# Varying a helical minibinder against a PilT domain protein

The starting design was a 63-residue minibinder with two main helices joined by a short loop. It had no well-defined position on its target, a PilT protein domain-containing protein.

Target sequence: MYVETDFLLALLKDSDWLQAEAKAALDEHEVETSILAYAELFLLLDDYDVDRVRAISNLVELVPVRPEEHSQAVLKAVKYQDEHGMTNFDSLHAGMVDTWETPVLGSERDYDDLEIERIPLEPTNEESE

Starting binder sequence: QFRFFEEGLSPEERRENLDDFMREFVSELLSVLRYGASSPEALERALELGQRILEEFREALRQ

The two are predicted to dock like this:
Amino acid sequence: MYVETDFLLALLKDSDWLQAEAKAALDEHEVETSILAYAELFLLLDDYDVDRVRAISNLVELVPVRPEEHSQAVLKAVKYQDEHGMTNFDSLHAGMVDTWETPVLGSERDYDDLEIERIPLEPTNEESE
Amino acid sequence: QFRFFEEGLSPEERRENLDDFMREFVSELLSVLRYGASSPEALERALELGQRILEEFREALRQ
């Protein structure tokens, strides 16, 4: 399963509301990500008081990067930006998931509007809406 | 331009280099996205570089 940057943040931040769910998912699933998730994480960590090298080094052991052909994912990302108004990184994640033909495991509901499958990271056994 | 596989560096120097390399990789990735599909080869090279940088992050814990 593909995970994106919010999953990495959930593992890293002790106060993250999804940390328990992310840790449980590591035991229940084979999770992988792309270099894009780590690039986005690197930018986000610039605002935090953390050792970015240590944080990324620890996470790479838990959530490995799958080597892939990336040109198709870029083309699909442009499509998602144009058709759905997605941000640069969100559109790249969608392009990767579409190219991998795998579900995304995450809490970002915007993926539900796309032609990709999302497995909820958040507790959703019962819709409480 | 960077020789991120250069040997003889101390663990502290490697850590500083990794931060700089990752910043440069992120900057290049954003530049490729700005130009879109007209640079699929450039994106592929940038992503391969990012994979090599991540392997250095894995090794940094070992040292």

All structures and binding effects described here were predicted by computer, and none was measured in a laboratory. Each candidate was made from, and compared with, the best design so far, called the baseline.

## 1. D19G+A37R

With D19G+A37R, the binder was predicted to grip the target about as well as before. The mutations removed an acidic side chain from the first helix and put a long, basic one in the loop. Neither design could be placed reliably on the target, and the starting sequence remained the baseline.

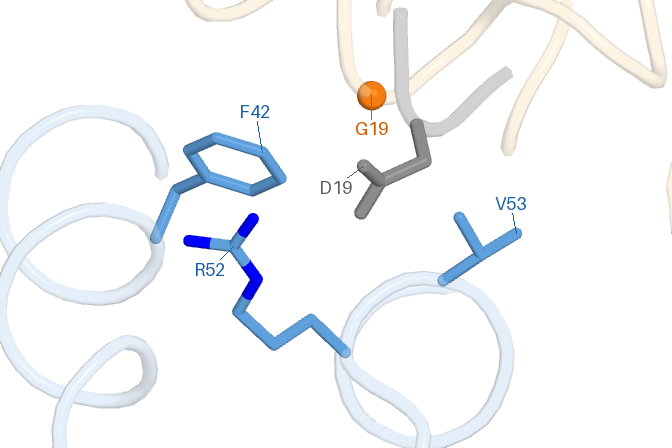
D19G is shown with the old residue in gray, the new one in orange, and target Phe42, Arg52 and Val53 in blue. Throughout, dashed lines are the polar contacts of just the one model drawn; the description keeps to bonds found in a majority of the models.

## 2. G50W

The G50W change hurt predicted binding. Replacing glycine often steadies a helix, but tryptophan also added considerable bulk to the binder's second helix. The placement remained uncertain, so contacts could not explain the loss, and Gly50 stayed.

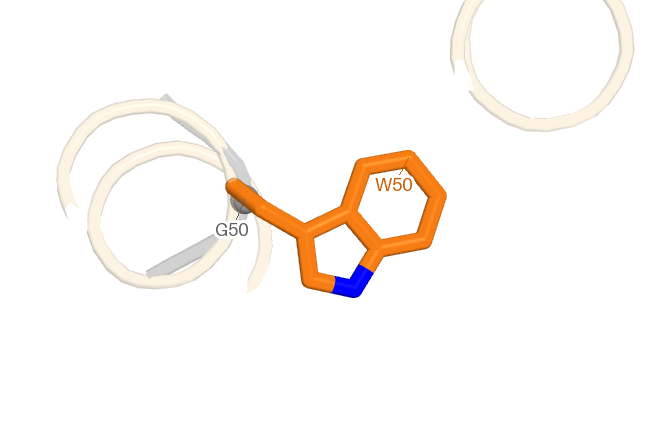
G50W is shown with the old binder laid onto the new pose and no target residue near enough to draw.

## 3. D19E+I53M

With D19E+I53M, modelled binding weakened. The acidic side chain in the first helix grew by one carbon, while a branched isoleucine in the second became a flexible methionine. With no dependable pose, the cause was unclear, and the pair was dropped.

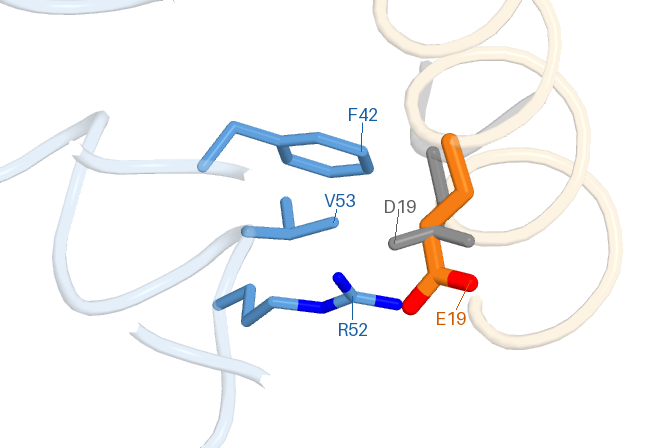
D19E is shown with target Phe42, Arg52 and Val53.

## 4. L54Y+R58E

With L54Y+R58E, the binder was expected to hold the target less well. Both mutations lay in the second helix, one introducing an aromatic ring and the other reversing a positive charge. Again there were no trustworthy contacts to interpret, and the baseline stood.

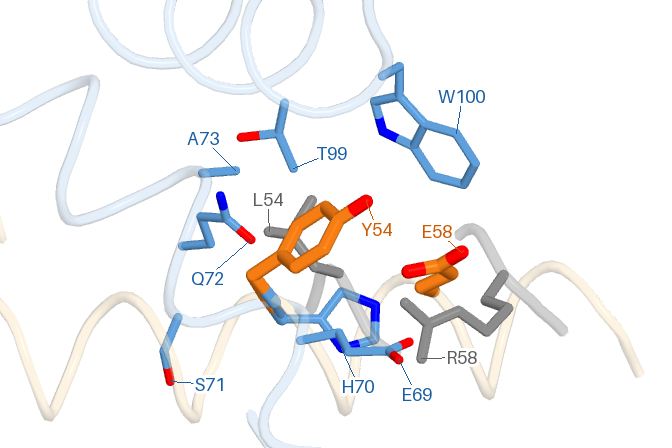
L54Y+R58E is shown, with the old binder laid onto the new pose, beside target Glu69, His70, Ser71, Gln72, Ala73, Thr99 and Trp100.

## 5. D19E+Q51A

The D19E+Q51A change helped predicted binding, and the binder now took up a well-defined position. Its Glu19, in the first helix, lay against target Phe42 and Val53, while its Ala51, in the second, just grazed target Ile35.

A small, helix-favoring alanine may have suited that hydrophobic neighbor better than a long, polar glutamine. D19E had also been part of the unsuccessful candidate 3, so the accompanying mutation mattered, but neither change was tested alone. Both entered the baseline.

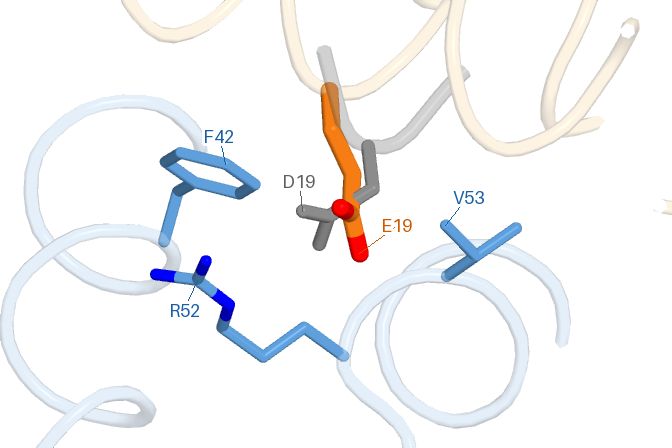
D19E appears alongside target Phe42, Arg52 and Val53.

## 6. V26S

With V26S, computed binding weakened sharply. Binder Val26, in the first helix, had rested against target Ala39 and Leu43, whereas the serine variant lacked a reliable pose. A small hydroxyl-bearing side chain was probably poor cover for this nonpolar patch, and valine was retained.

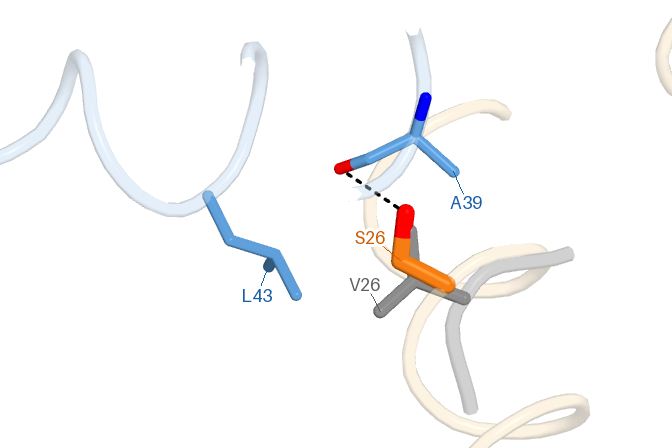
V26S is shown with target Ala39 and Leu43.

## 7. A37V

With A37V, the binder was predicted to grip the target better. Ala37 in the binder's loop had made no consistent contact, but valine reached target Leu75, suggesting that its extra methyl groups supplied useful hydrophobic surface.

Elsewhere, binder Leu29 and Leu33 met target Phe89, and Leu33 gained a backbone hydrogen bond to target Gln81, while binder Leu30 lost touch with target Asn88. The mutation was carried forward.

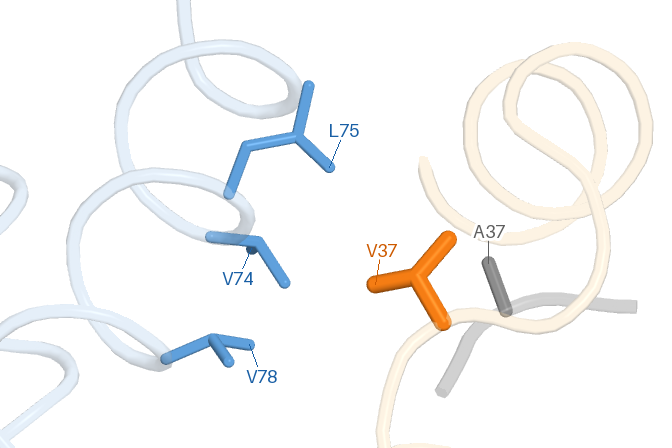
A37V is shown with target Val74, Leu75 and Val78.

## 8. L18F+E48D

The L18F+E48D change helped modelled binding. In the binder's first helix, Leu18 had only brushed target Val53, whereas the larger phenylalanine lay against both Val53 and Ile56. In the second helix, Glu48 had lacked a steady partner, while the shorter aspartate formed a hydrogen bond with target His70. Either the added hydrophobic cover or the polar bond could have contributed.

Binder Glu19 also gained a salt bridge to target Arg52, binder Pro40 met target Leu75, and the backbone hydrogen bond of binder Leu33 moved from target Gln81 to Asn88. Binder Met22 and Leu29 lost their respective contacts with target Ala39 and Leu36. This candidate became the baseline.

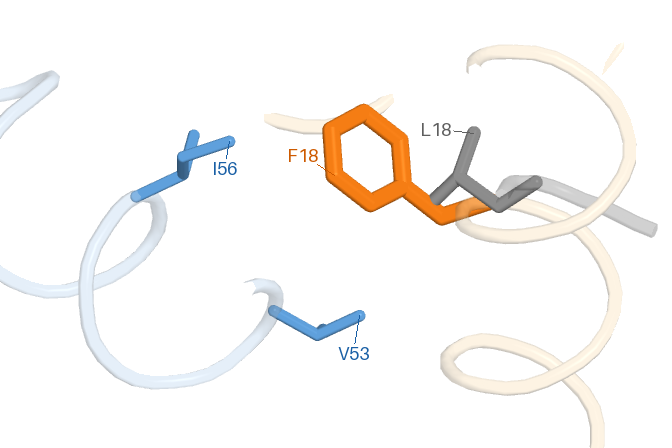
L18F is shown with target Val53 and Ile56.

## 9. L49F

With L49F, predicted binding fell steeply. Binder Leu49, in the second helix, had no lasting contact with the target, yet phenylalanine there left the pose uncertain. Interface contacts did not explain this, although the ring may have disturbed the binder's own fold. The mutation was discarded.

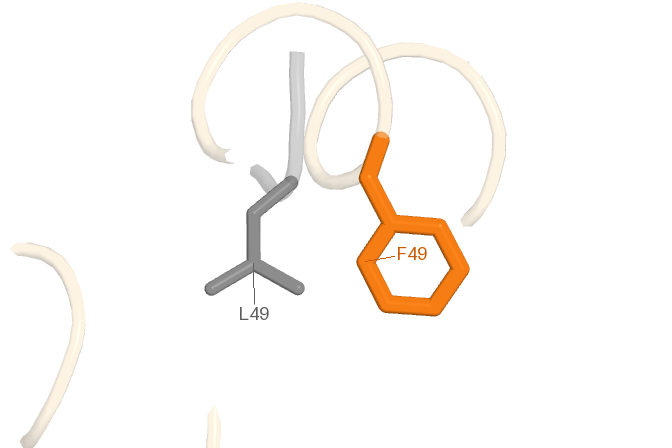
L49F is shown with the variant laid onto the earlier design's pose and no target residue close enough to draw.

## 10. M22A+V26M

With M22A+V26M, the binder was expected to grip far less well. In its first helix, Met22 had leaned on target Phe42, and Val26 on target Ala39, Phe42 and Leu43. After the swap, no clear placement remained. Alanine may have left a gap, or the new methionine may have crowded a spot suited to valine. Neither was kept.

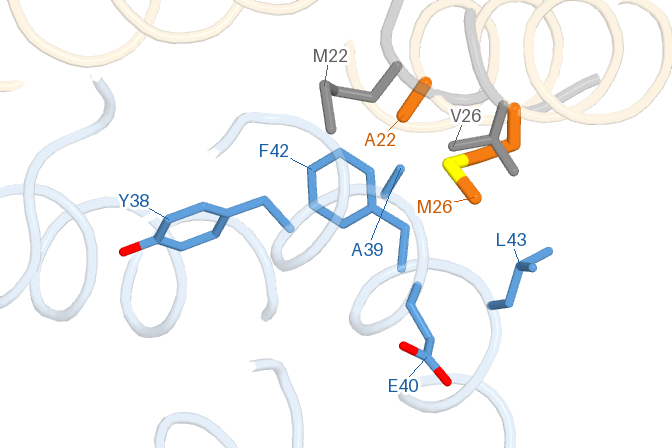
M22A+V26M is shown with target Tyr38, Ala39, Glu40, Phe42 and Leu43.

## 11. S38F+R58Y

The S38F+R58Y change badly hurt computed binding. Binder Arg58, late in the second helix, had lain along target Val60 and Glu61 and formed a salt bridge with the latter, which neutral tyrosine could not replace. Binder Ser38, in the loop, had no regular partner, but a bulky ring there may also have done harm. The variant could not be positioned with confidence and was set aside.

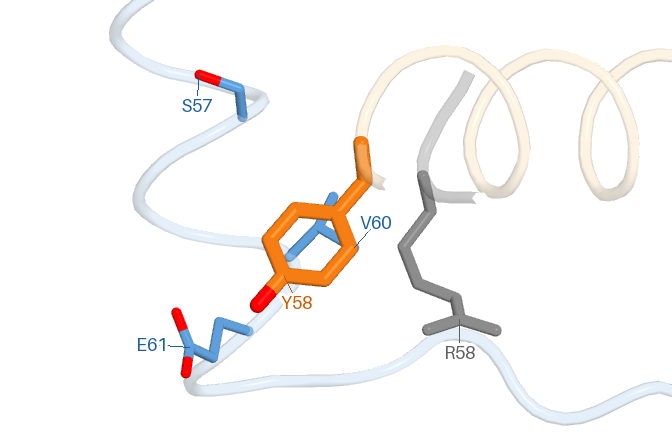
R58Y is shown with target Ser57, Val60 and Glu61.

## 12. F18L+L33I

With F18L+L33I, modelled binding weakened greatly and the pose became unreliable. F18L removed the ring that had covered target Val53 and Ile56. Binder Leu33, near the end of the first helix, had nestled among target Asn88, Phe89 and Leu92, with a backbone hydrogen bond to Asn88. Isoleucine branches closer to the backbone and may have upset that fit. The baseline was unchanged.

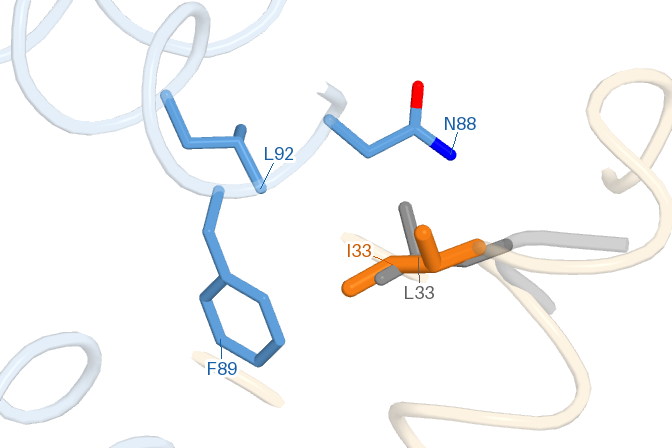
L33I is shown with target Asn88, Phe89 and Leu92.

## 13. F18L+L49F

With F18L+L49F, the binder was predicted to hold the target less firmly. Its Leu18 still touched target Val53 but no longer reached Ile56, and its Phe49, like the leucine before, made no steady contact.

Binder Glu19 lost its salt bridge to target Arg52 and sat near the similarly charged target Asp51, a likely penalty. The backbone hydrogen bond to target Asn88 also disappeared, although binder Leu29 regained target Leu36 and binder Val37 replaced Pro40 against target Leu75. The contacts did not reveal why this pair fared less badly than L49F alone. It was not adopted.

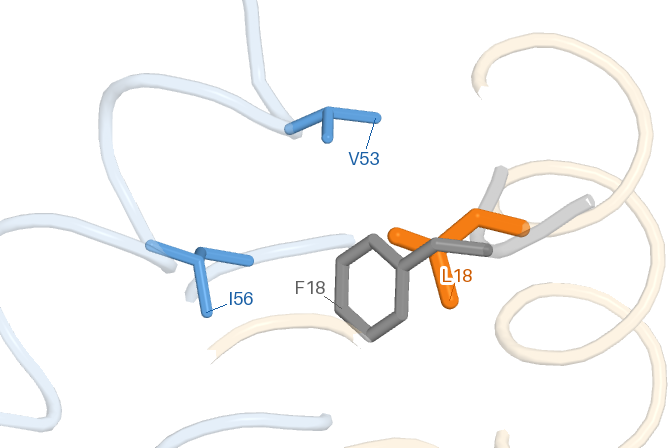
F18L is shown with target Val53 and Ile56.

## 14. A51I

The A51I change hurt predicted binding. Binder Ala51 had sat against target Ile35, and isoleucine touched target His70 as well. Binder Phe57 gained target Val53, but the backbone hydrogen bond to target Asn88 was lost, as were contacts from binder Leu43 and Glu44 to target Leu92 and His70, respectively. The larger side chain may have nudged the second helix out of its seat, and alanine stayed.

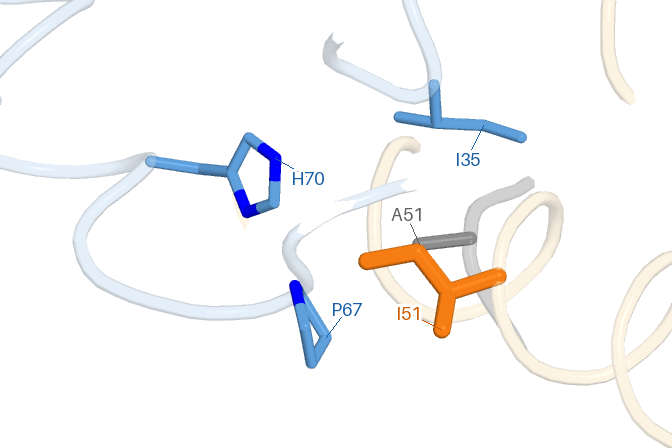
A51I is shown with target Ile35, Pro67 and His70.

## 15. L54F

With L54F, computed binding dropped sharply. Binder Leu54 had fitted against target Ile35, Tyr38 and Val60, and phenylalanine additionally reached target Ile56 and Val65. Farther along the second helix, however, binder Phe57 and Leu61 lost target Ser57, and binder Arg58 lost its close packing with target Glu61. The ring may have gained local contact by prying away the end of the helix. Leucine was retained.

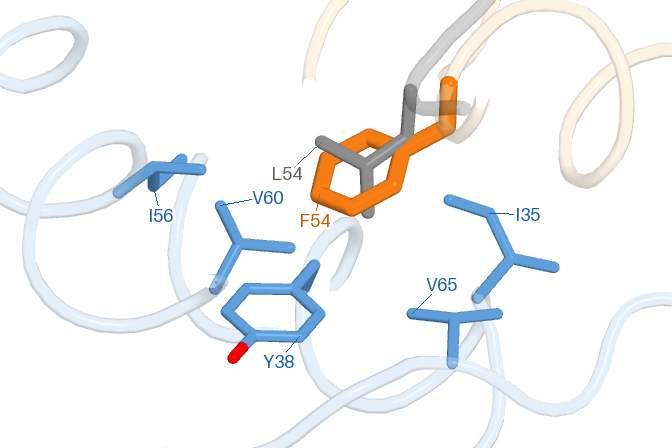
L54F is shown with target Ile35, Tyr38, Ile56, Val60 and Val65.

## 16. F25W+L30F

With F25W+L30F, the binder's predicted grip was far worse. Both enlarged side chains in the first helix kept their predecessors' partners: target Ile35 and Ala39 for Trp25, and target Leu43 and Phe89 for Phe30. Binder Phe57 even gained a contact with target Val53. Crowding was possible, but the contacts did not account for the loss. The pair was rejected.

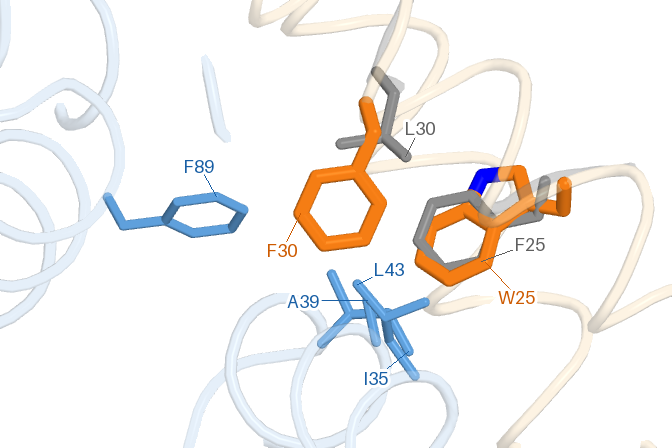
F25W+L30F is shown with target Ile35, Ala39, Leu43 and Phe89.

## 17. L30R+I53Q

The L30R+I53Q change severely hurt modelled binding. Binder Leu30 had spanned target Leu43 and Phe89, whereas arginine kept only Leu43 and brought a probably unfavorable charge to that hydrophobic patch. Binder position 53 had no steady target contact before or after, although a polar glutamine might have loosened the binder's own packing. Neither mutation was carried forward.

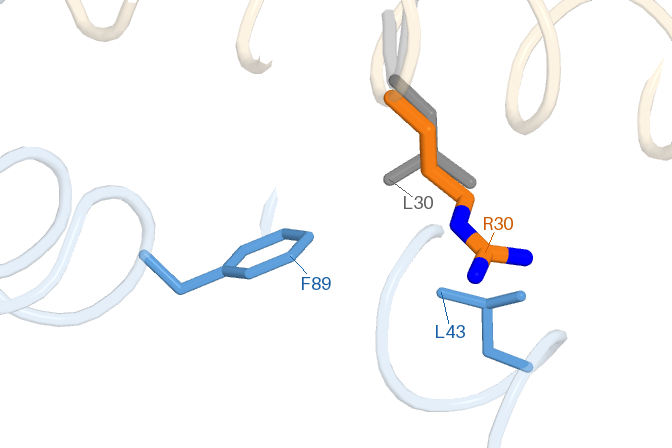
L30R is shown with target Leu43 and Phe89.

## The resulting design and what the target wants

The best design was candidate 8, which carried L18F+D19E+A37V+E48D+Q51A relative to the start. It was predicted to bind far better than the starting design, with a confidently modelled interface.

Final binder sequence: QFRFFEEGLSPEERRENFEDFMREFVSELLSVLRYGVSSPEALERALDLGARILEEFREALRQ

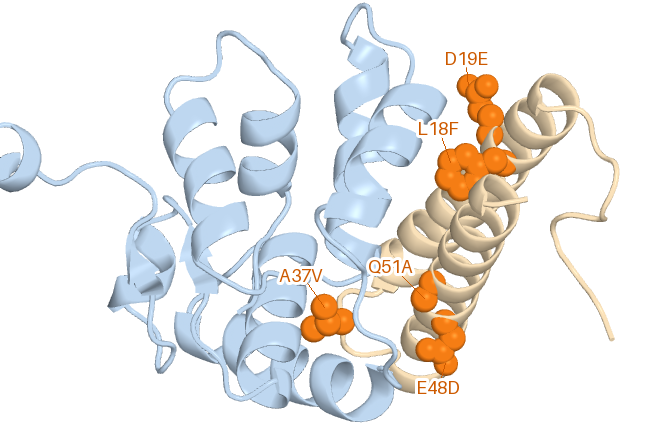
The whole final complex is shown with the target in pale blue, the binder in pale orange, and side chains that differ from the start as orange spheres.

The predictions favored two helices presenting closely fitted hydrophobic side chains to a largely helical target surface. On the binder's first helix, aromatic Phe18 covered target Val53 and Ile56, while binder Met22, Phe25 and compact Val26 shared the patch formed by target Ile35, Ala39, Phe42 and Leu43. Leucines at binder positions 30 and 33 met target Phe89. In the loop, valine was preferred to alanine at position 37, where it finally lay against target Ala77, Val78, Gln81 and Leu92. Beside target Ile35, the second helix did best with a small alanine at 51 and a leucine at 54.

The favored design bordered this core with complementary polar groups. Binder Glu19 paired with target Arg52, binder Asp48 with target His70, binder Arg15 with target Asp51, and binder Arg58 and Arg62 with target Glu61, although none of these pairings was tested in isolation.

The predictions argued against serine at binder position 26, isoleucine at 51, and phenylalanine at 49 or 54. With less certainty, because the mutations came in pairs, they also disfavored shrinking 18 or 22, enlarging 25, 26 or 30, placing a charge at 30, using isoleucine at 33, and removing the positive charge at 58. Larger side chains tended to be favored where contact had been weak, as at 18 and 37, and disfavored where the fit was already close, even when they touched more of the target.